# Mutating a minibinder against an S41 family peptidase

The starting design is a 78-residue minibinder modelled against an S41 family peptidase from Radiobacillus deserti.

Target sequence: MNHGGRMKMDEQKLLNKGEILEFYNKSIGLLERNYLFPEVAKQICDRLRVQSERLEFQNGISMSEFKKVVEQELQSVNNDKHLHIFYEEENLDDNSDEMINQYKIIAEKNNFGFHRVERLPGNIGYLDLRVFYENDIASETAASAMNTLAHTDALIIDLRRNIGGSPYMVAFLASYFVSEPTHIETFYRREEDRESQIWALPHVPGKLYGDKPVYILTSKKPFLQVSYLVTLSNI

Starting binder: MIELYEFSFRELLDFLEENDDDDDDDDGEVYIYPPAMPKFSKEQIEELREALEKLAEEYEEDGNDYGYVIILAIDPED

Backbone model:
């Protein structure tokens, strides 16, 4: 479950360099361990590490200015409006439960990221997919969307407003486009000191989309050196 | 094997417009280059182009730059 990058600080206090570094280290740790979308968390954390070295922090900064600077960076990778710095003291157990429940409510209201599922003129399928939620909560909705579109002659997957998410959901969806188990990505989990692999599944709920064309809309030009899912995962 | 073809929106729309001309019928086949996998009727090419144009216009009206289109093509030999 993702708890976000919530931080507690006195808004009126001027922060010295040591306090600023402590905030960055804690924020990085919380994101790496708890943010729902680990690949997005890594990108945000890399940006936070660079930001923490800014020379303007040498003379101190007010909490209100620090909040603005950090929140811009926290939201820079995927515009996740749930990432904020909070000024109030909170009980971790109570807030952790409330944050998890609030996240689930938001995910359900967003239909687990499947914003539009539509058959267009010309028998063209259209999928406006905003977030890749984890399979344990979103796989049933994902399968329903793909089965709704299974008989179209071409599919448009619109990722232009997608904020990223689970590589396992990306692999689940990609499984509809390949006929055999296919290696998609290998990654190393530093916290667990082990290698993990992501494979397309040998079978999907319902019907494969098959050899029909798929047009993926993105807002960014993808890099060419990564797995088959670079297009779907780099958004 | 899966192949990826990358276009800007404008490049793809221009390509689809050129293939929608009335003298494209050499062998009775319609080629979409790229992608070249499926054969579409002229009507389906027109519907695809119109859908992509509408989606591009909606995205631009929200204050965004043009986007990119990546085409997933499956190599039948692999």
């Amino acid at each position: 479950m993702n708890h976000g990058g919530r931080m507690k600080m006195d808004e009126q206090k001027l922060l010295n360099k040591g306090e600023i570094l402590e905030f960055y280290n804690k924020s990085i740790g919380l994101l790496e361990r708890n943010y729902l979308f680990p690949e997005v968390a890594k990108q945000i954390c890399d940006r936070l590490r660079v930001q923490s070295e800014r020379l303007e922090f040498q003379n101190g900064i007010s909490m209100s200015e620090f909040k603005k600077v950090v929140e811009q960076e926290l939201q820079s990778v995927n515009n996740d409006k749930h990432l904020h710095i909070f000024y109030e003291e909170e009980n971790l157990d109570d807030n952790s439960d409330e944050m998890i429940n609030q996240y689930k409510i938001i995910a359900e209201k967003n239909n687990f990221g499947f914003h539009r599922v539509e058959r267009l003129p010309g028998n063209i399928g259209y999928l406006d997919l905003r977030v890749f939620y984890e399979n344990d909560i979103a796989s049933e909705t994902a399968a329903s969307a793909m089965n709704t579109l299974a008989h179209t002659d071409a599919l448009i997957i619109d990722l232009r407003r997608n904020i990223g998410g689970s590589p396992y959901m990306v692999a689940f969806l990609a499984s509809y486009f390949v006929s055999e188990p296919t290696h998609i990505e290998t990654f190393y989990r530093r916290e667990e000191d082990r290698e993990s692999q992501i494979w397309a599944l040998p079978h999907v709920p319902g019907k494969l989309y098959g050899d029909k064309p798929v047009y993926i809309l993105t807002s960014k030009k993808p890099f060419l050196q990564v797995s088959y899912l670079v297009t779907l995962s780099n958004i | 094997m899966i192949e990826l073809y990358e276009f800007s929106f404008r490049e793809l729309l221009d390509f689809l417009e050129e293939n929608d001309d009335d003298d494209d019928d050499d062998d009775g086949e319609v080629y979409i280059y790229p992608p070249a996998m499926p054969k579409f009727s002229k009507e389906q090419i027109e519907e695809l182009r119109e859908a992509l144009e509408k989606l591009a216009e909606e995205y631009e009206e929200d204050g965004n730059d043009y986007g990119y289109v990546i085409i997933l093509a499956i190599d039948p030999e692999d």

The binder's second strand pairs with target strand V214–T218 through the backbones of Y68, I70 and L72. Its second helix lays L48 and L55 on a hydrophobic patch that includes target I124, Y126, I156 and Y215, then reaches target R160 and R161 with Y59 and D62. Throughout, residues numbered above 78 belong to the target and the rest to the binder.

All structures and binding outcomes here are computer predictions, not measurements. Each variant is built on and compared with the parent, the best design so far.

## 1. L55K/Y68F/V69P

Introduce L55K/Y68F/V69P and what you get is a large decline in predicted binding. No reliable pose emerges, so only the old contacts can guide us. Lysine brings charge where L55 meets target Y126, I156 and L217, and proline may distort the pairing strand where V69 rests on target Y215 and L217. Y68F removes only a hydroxyl.

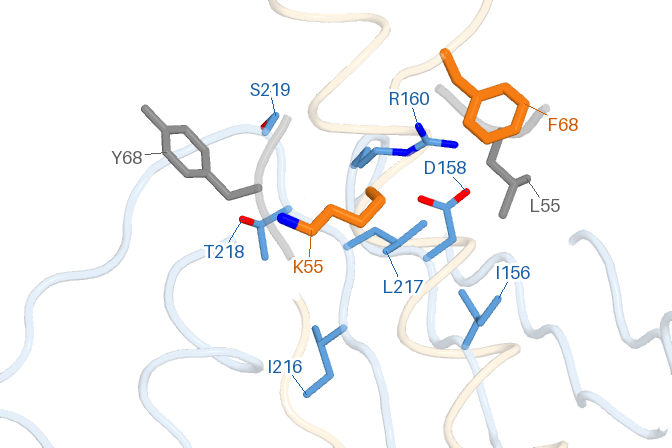
Y68F and L55K overlaid on the parent's pose near target I156, R160 and T218, with old side chains gray, new ones orange and target residues blue. Dashes in these pictures mark polar contacts in a single prediction; the discussion ignores those that don't recur across predictions.

## 2. F9M/A51W/I70K

With F9M/A51W/I70K, the binder is predicted to bind much less tightly, and its placement becomes uncertain. In the parent, F9 contacts target R160 and L217, A51 grazes L120 and I156, and I70 sits against P222 and T231. Tryptophan may crowd the helix face, while lysine probably suits the largely nonpolar site of I70 poorly.

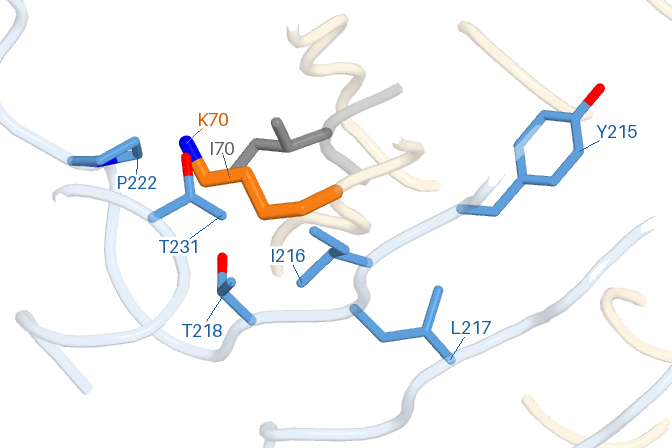
I70K overlaid on the parent's pose near target I216, P222 and T231.

## 3. E6Y/F9V/I70H

Following E6Y/F9V/I70H, predicted binding is reduced. Y6 loses the contact with target P222, and the smaller V9 only brushes L217. H70 keeps the backbone bond to target I216 and adds a hydrogen bond to T218, while D65 gains a salt bridge with K220. These polar gains apparently do not repay the lost packing.

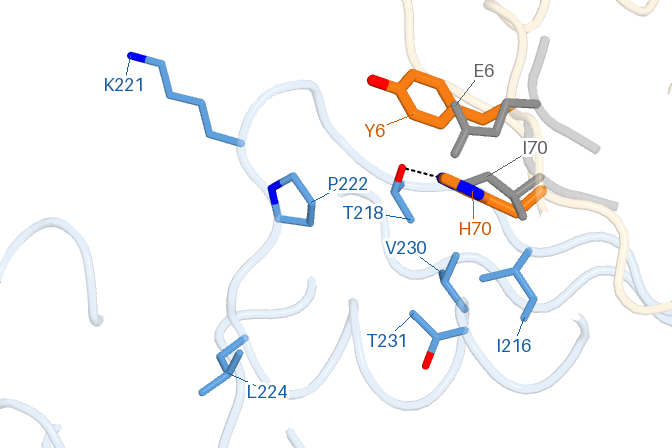
I70H and E6Y, with target I216, T218, P222 and V230.

## 4. F7I/K54E/Y66N

Predicted affinity following F7I/K54E/Y66N increases over the parent's. None of the old residues holds a steady target contact, and of the new ones only N66 does, hydrogen bonding to target R160. Its amide suits an arginine partner, but L4 also settles on target V230 and S233, and L52 on I156, so credit cannot be assigned. This variant becomes the parent.

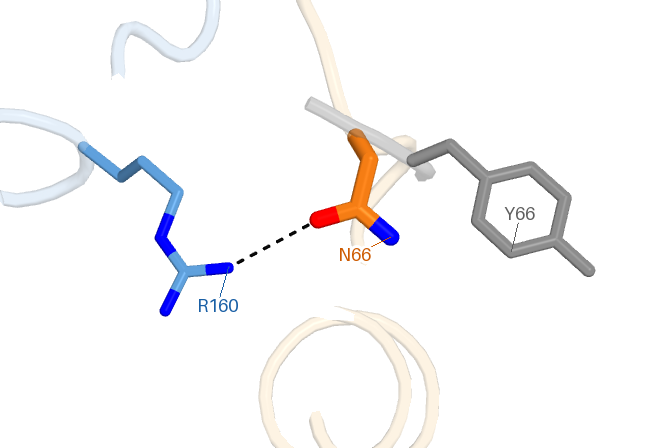
Y66N beside target R160.

## 5. F40L/A56P/D65Y

Introduce F40L/A56P/D65Y and modelled binding falls steeply, leaving no dependable pose. Leucine may cover target A154 and P213 less well than the F40 ring. A56 and D65 only skim the target, but a proline at 56 could kink the helix right beside L55.

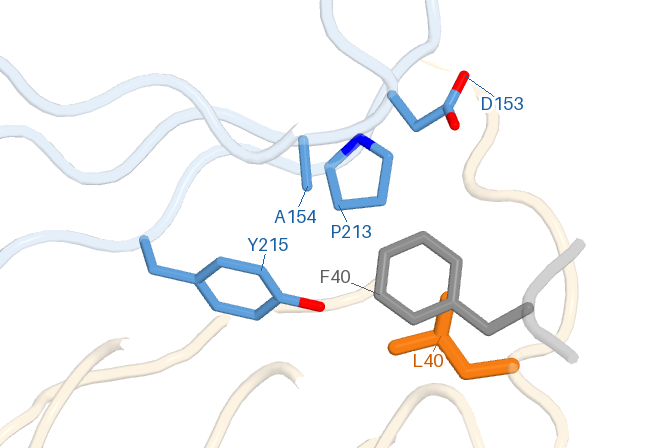
F40L, with target D153, A154, P213 and Y215.

## 6. I2W/L55D/D78T

With I2W/L55D/D78T, the binder is expected to bind far less tightly, and it finds no convincing position. Tryptophan adds bulk where I2 touches target F177 and V178, while D78 has little contact to lose. L55D is a likely culprit, putting a charge against hydrophobic target Y126 and I156, close to acidic D158.

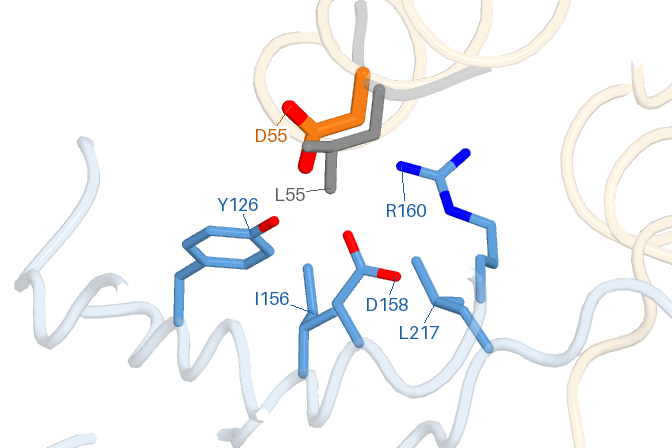
L55D overlaid on the parent's pose near target Y126, I156 and D158.

## 7. Y59R/D62H/V69A

Following Y59R/D62H/V69A, computed binding is greatly reduced and the pose is unresolved. In the parent, Y59 lies against target R160 and R161, and D62 forms a salt bridge with R161. Adding an arginine and removing the acid probably makes this basic patch repulsive. Alanine also offers target Y215 and L217 less surface than V69.

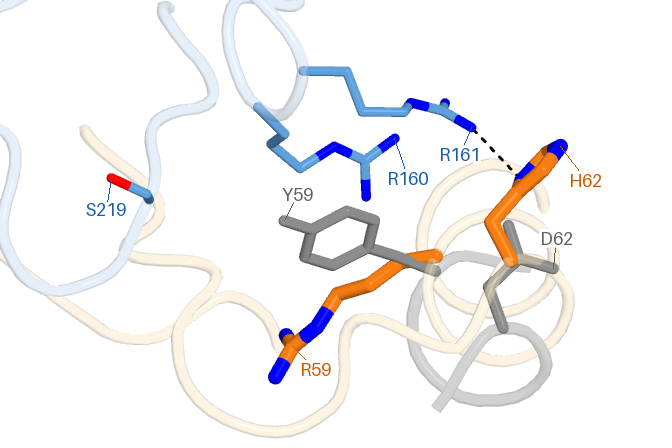
Y59R and D62H, with target R160, R161 and S219.

## 8. A36W/L55D/I74Y

Predicted affinity following A36W/L55D/I74Y drops far below the parent's, with no trustworthy pose. A36 has no steady target contact, and I74 rests on target D211. L55D has now accompanied a large loss with different partners, strengthening the inference that charge is unwelcome on the hydrophobic patch.

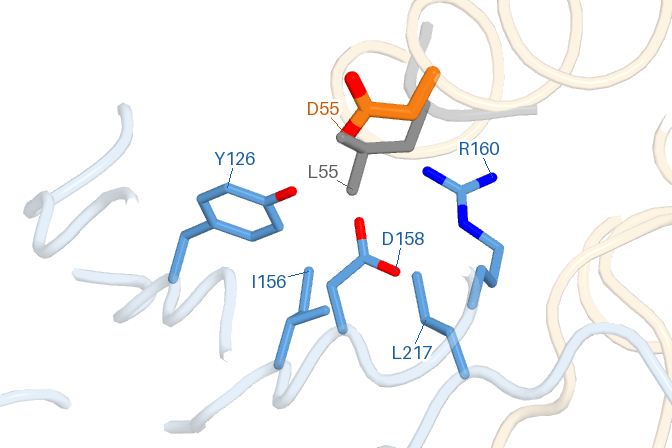
L55D overlaid on the parent's pose among target Y126, I156 and L217.

## 9. L4F/E47D/Y59S

Introduce L4F/E47D/Y59S and the result is a large decline in predicted binding. F4 keeps its contacts with target V230 and S233, and D47 stays on P121 and G122, adding a hydrogen bond to the G122 backbone. S59, however, gives up tyrosine's hydrogen bond to the target R160 backbone and nearly all its packing. That plausibly outweighs a new salt bridge from E58 to target R116, though L52 and L72 also lose contacts.

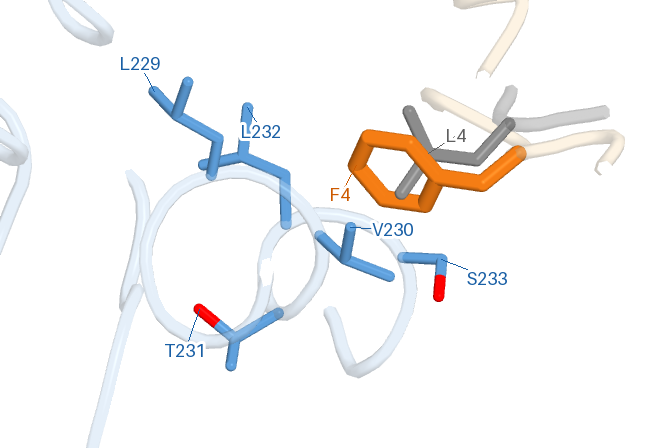
L4F, with target V230 and S233.

## 10. I2K/E47Y/R49Y

With I2K/E47Y/R49Y, the binder is predicted to bind more tightly. Position 2 trades packing on target F177 and V178 for hydrogen bonds to the G210 and K212 backbone, and lies against D211. Backbone carbonyls and a nearby acid are natural company for lysine. Y47 covers target P121 and G122 as glutamate did, and position 49 remains out of steady contact. Although Q44 loses its hydrogen bond to target D153, the trio is carried forward.

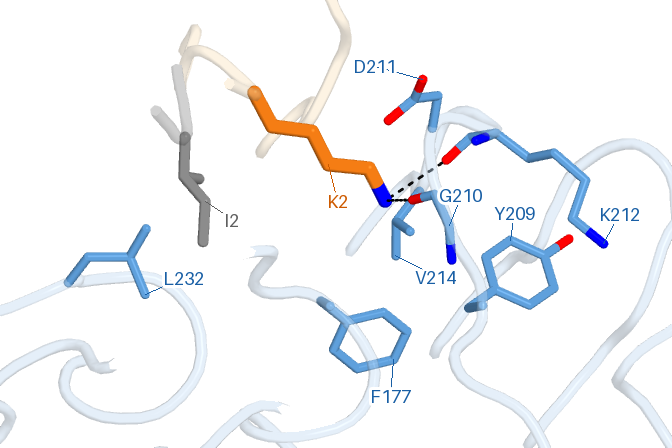
I2K, with target F177, G210, D211 and K212.

## 11. M37L/L55Q/Y59Q

Following M37L/L55Q/Y59Q, modelled binding is sharply reduced, and no pose is well supported. M37 only grazes target Y215, so the glutamines are likelier causes. One replaces the leucine on target Y126 and I156, suggesting that even neutral polarity fits poorly there. The other removes the ring lying on R160 and R161.

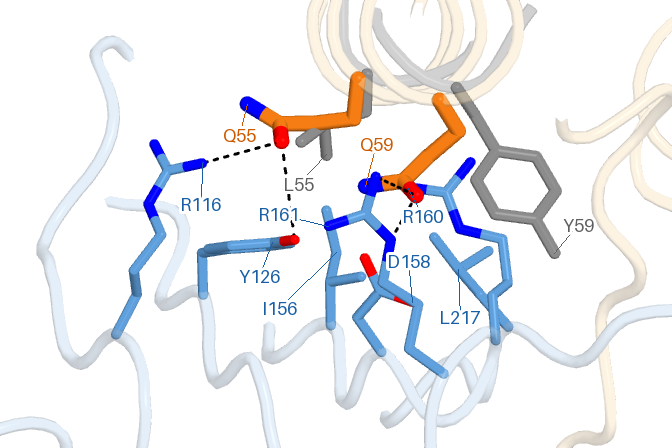
L55Q and Y59Q, with target Y126, I156, R160 and R161.

## 12. F9Y/D62E/L72I

Relative to the parent, predicted affinity following F9Y/D62E/L72I increases. Y9 stays on target L217 but leaves R160, and E62 preserves the salt bridge with R161. I72 keeps its backbone bond to target V214 while its side chain shifts from V214 and I216 to S233, and L4 gains N234. Isoleucine's preference for strands may help, but the contacts do not clearly explain the gain. This is the new parent.

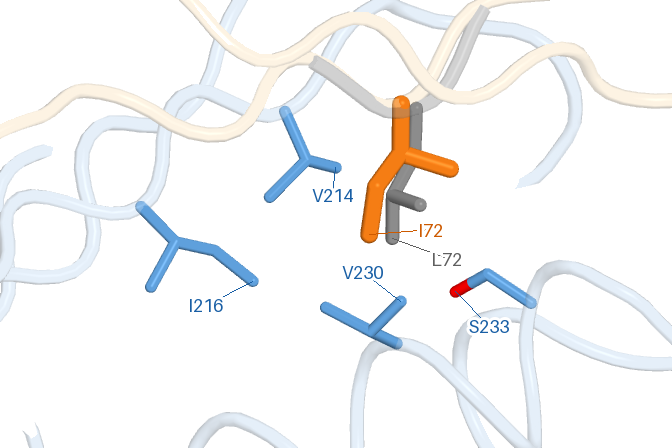
L72I, with target V214, I216 and S233.

## 13. F40L/L55D/I71V

Introduce F40L/L55D/I71V and predicted binding declines heavily, with the pose left in doubt. F40L and I71V shrink the side chains on target A154/P213 and Y215, respectively. Since L55D again brings charge to the hydrophobic patch, the cost of those milder changes cannot be separated out.

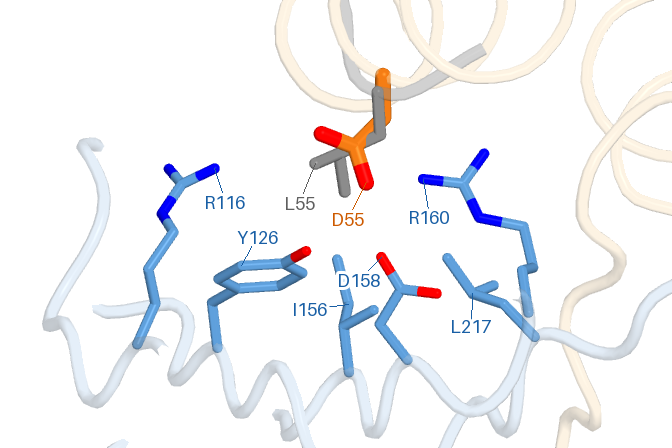
L55D overlaid on the parent's pose near target Y126, I156 and R160.

## 14. L12I/L52V/D65E

With L12I/L52V/D65E, the binder is predicted to bind much less tightly. V52 hardly reaches target I156, which leucine packed against, and E65 touches K220 without the former salt bridge. Position 12 has no steady target contact either way. With a few contacts also gained elsewhere, these modest changes do not fully explain so large a drop.

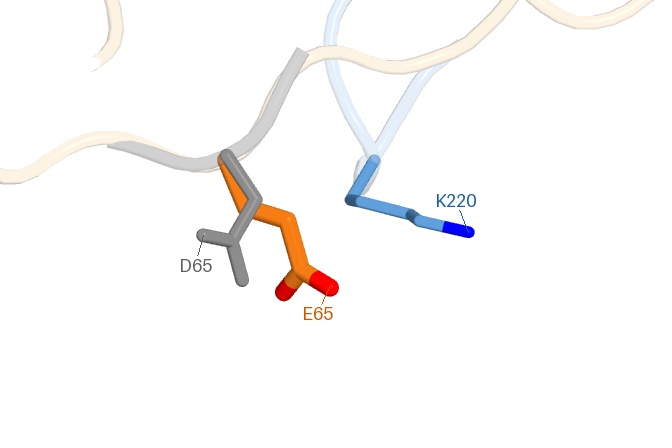
D65E beside target K220.

## 15. L48Y/L55F/E62F

Following L48Y/L55F/E62F, computed binding is much reduced and no clear pose remains. Aromatic rings replace both the leucine on target I124 and Y215 and the one on Y126 and I156, while E62F removes the acid paired with R161. The patch may need leucine's shape as well as its hydrophobicity, though the lost charge could also be responsible.

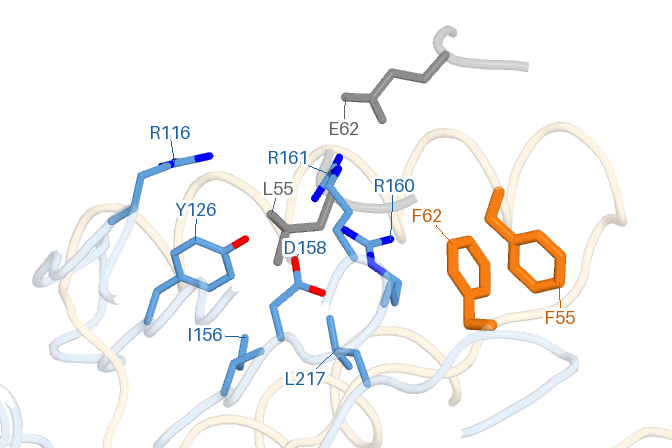
L55F and E62F overlaid on the parent's pose near target Y126, I156 and R161.

## 16. D21E/D65E/I74E

Predicted affinity following D21E/D65E/I74E stays about level with the parent's. Position 21 makes no steady contact, and E74 sits against target D211 despite their like charges. E65 keeps the salt bridge with target K220 this time, so D65E alone is unlikely to explain variant 14. The parent is retained.

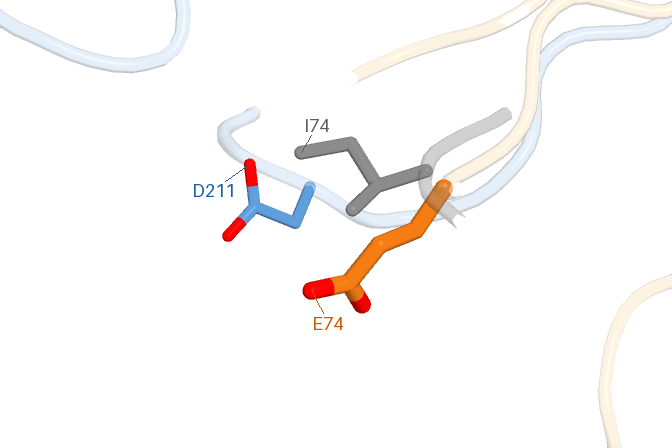
I74E beside target D211.

## 17. K2D/L4R/I70G

Introduce K2D/L4R/I70G and what you get is a decline in predicted binding. D2 loses lysine's hydrogen bonds, which in this parent go to the backbone of target F177 and G210. R4 loses leucine's packing on V230 and N234. G70 still pairs with target I216 but has no side chain to cover V230, and extra packing by I72 apparently cannot compensate.

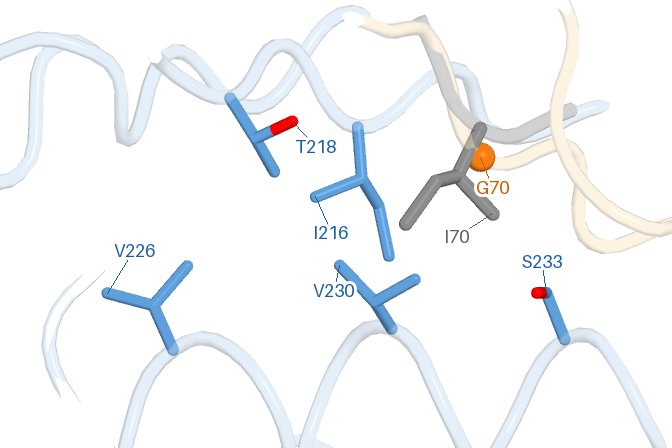
I70G, with target I216, T218 and V230.

## The best design and what the target wants

Variant 12 is the best design, with a confidently modelled interface and far better predicted binding than the start. It carries F7I/K54E/Y66N, I2K/E47Y/R49Y and F9Y/D62E/L72I.

Final binder: MKELYEISYRELLDFLEENDDDDDDDDGEVYIYPPAMPKFSKEQIEYLYEALEELAEEYEEEGNDNGYVIIIAIDPED

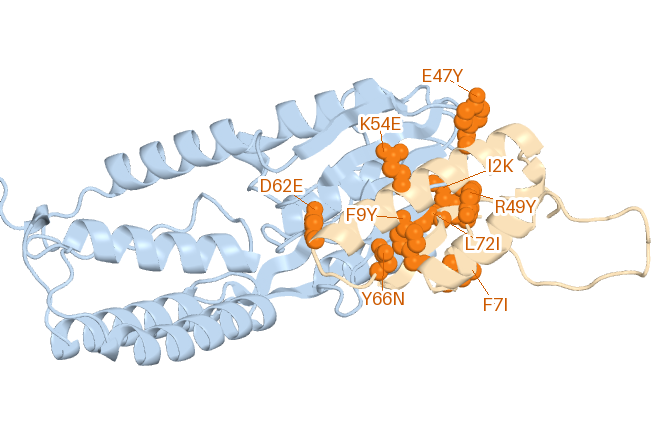
The final complex, with the target pale blue, the binder pale orange and side chains that differ from the start as orange spheres.

Because mutations always come in groups, preferences at single positions are inferences. The predictions favor an intact binder strand at 68–72 paired with target V214–T218, carrying branched hydrophobic residues at 69–72. They favor leucines at 48, 52 and 55 on the patch formed by target I124, Y126, I156 and Y215. Every variant that replaces L55 or Y59 fares far worse.

Around that core, the predictions favor Y59, an acid at 62 and N66 facing target R160 and R161, plus an acid at 65 for K220. They also favor lysine at 2 near the target's G210 loop, leucine at 4 on V230, and aromatic rings at 9 and 40 on L217 and P213, respectively. Avoid charge, polarity or extra bulk on the hydrophobic patch, smaller side chains where packing is established, positive charge facing the arginines, and proline within the contacting helix or strand.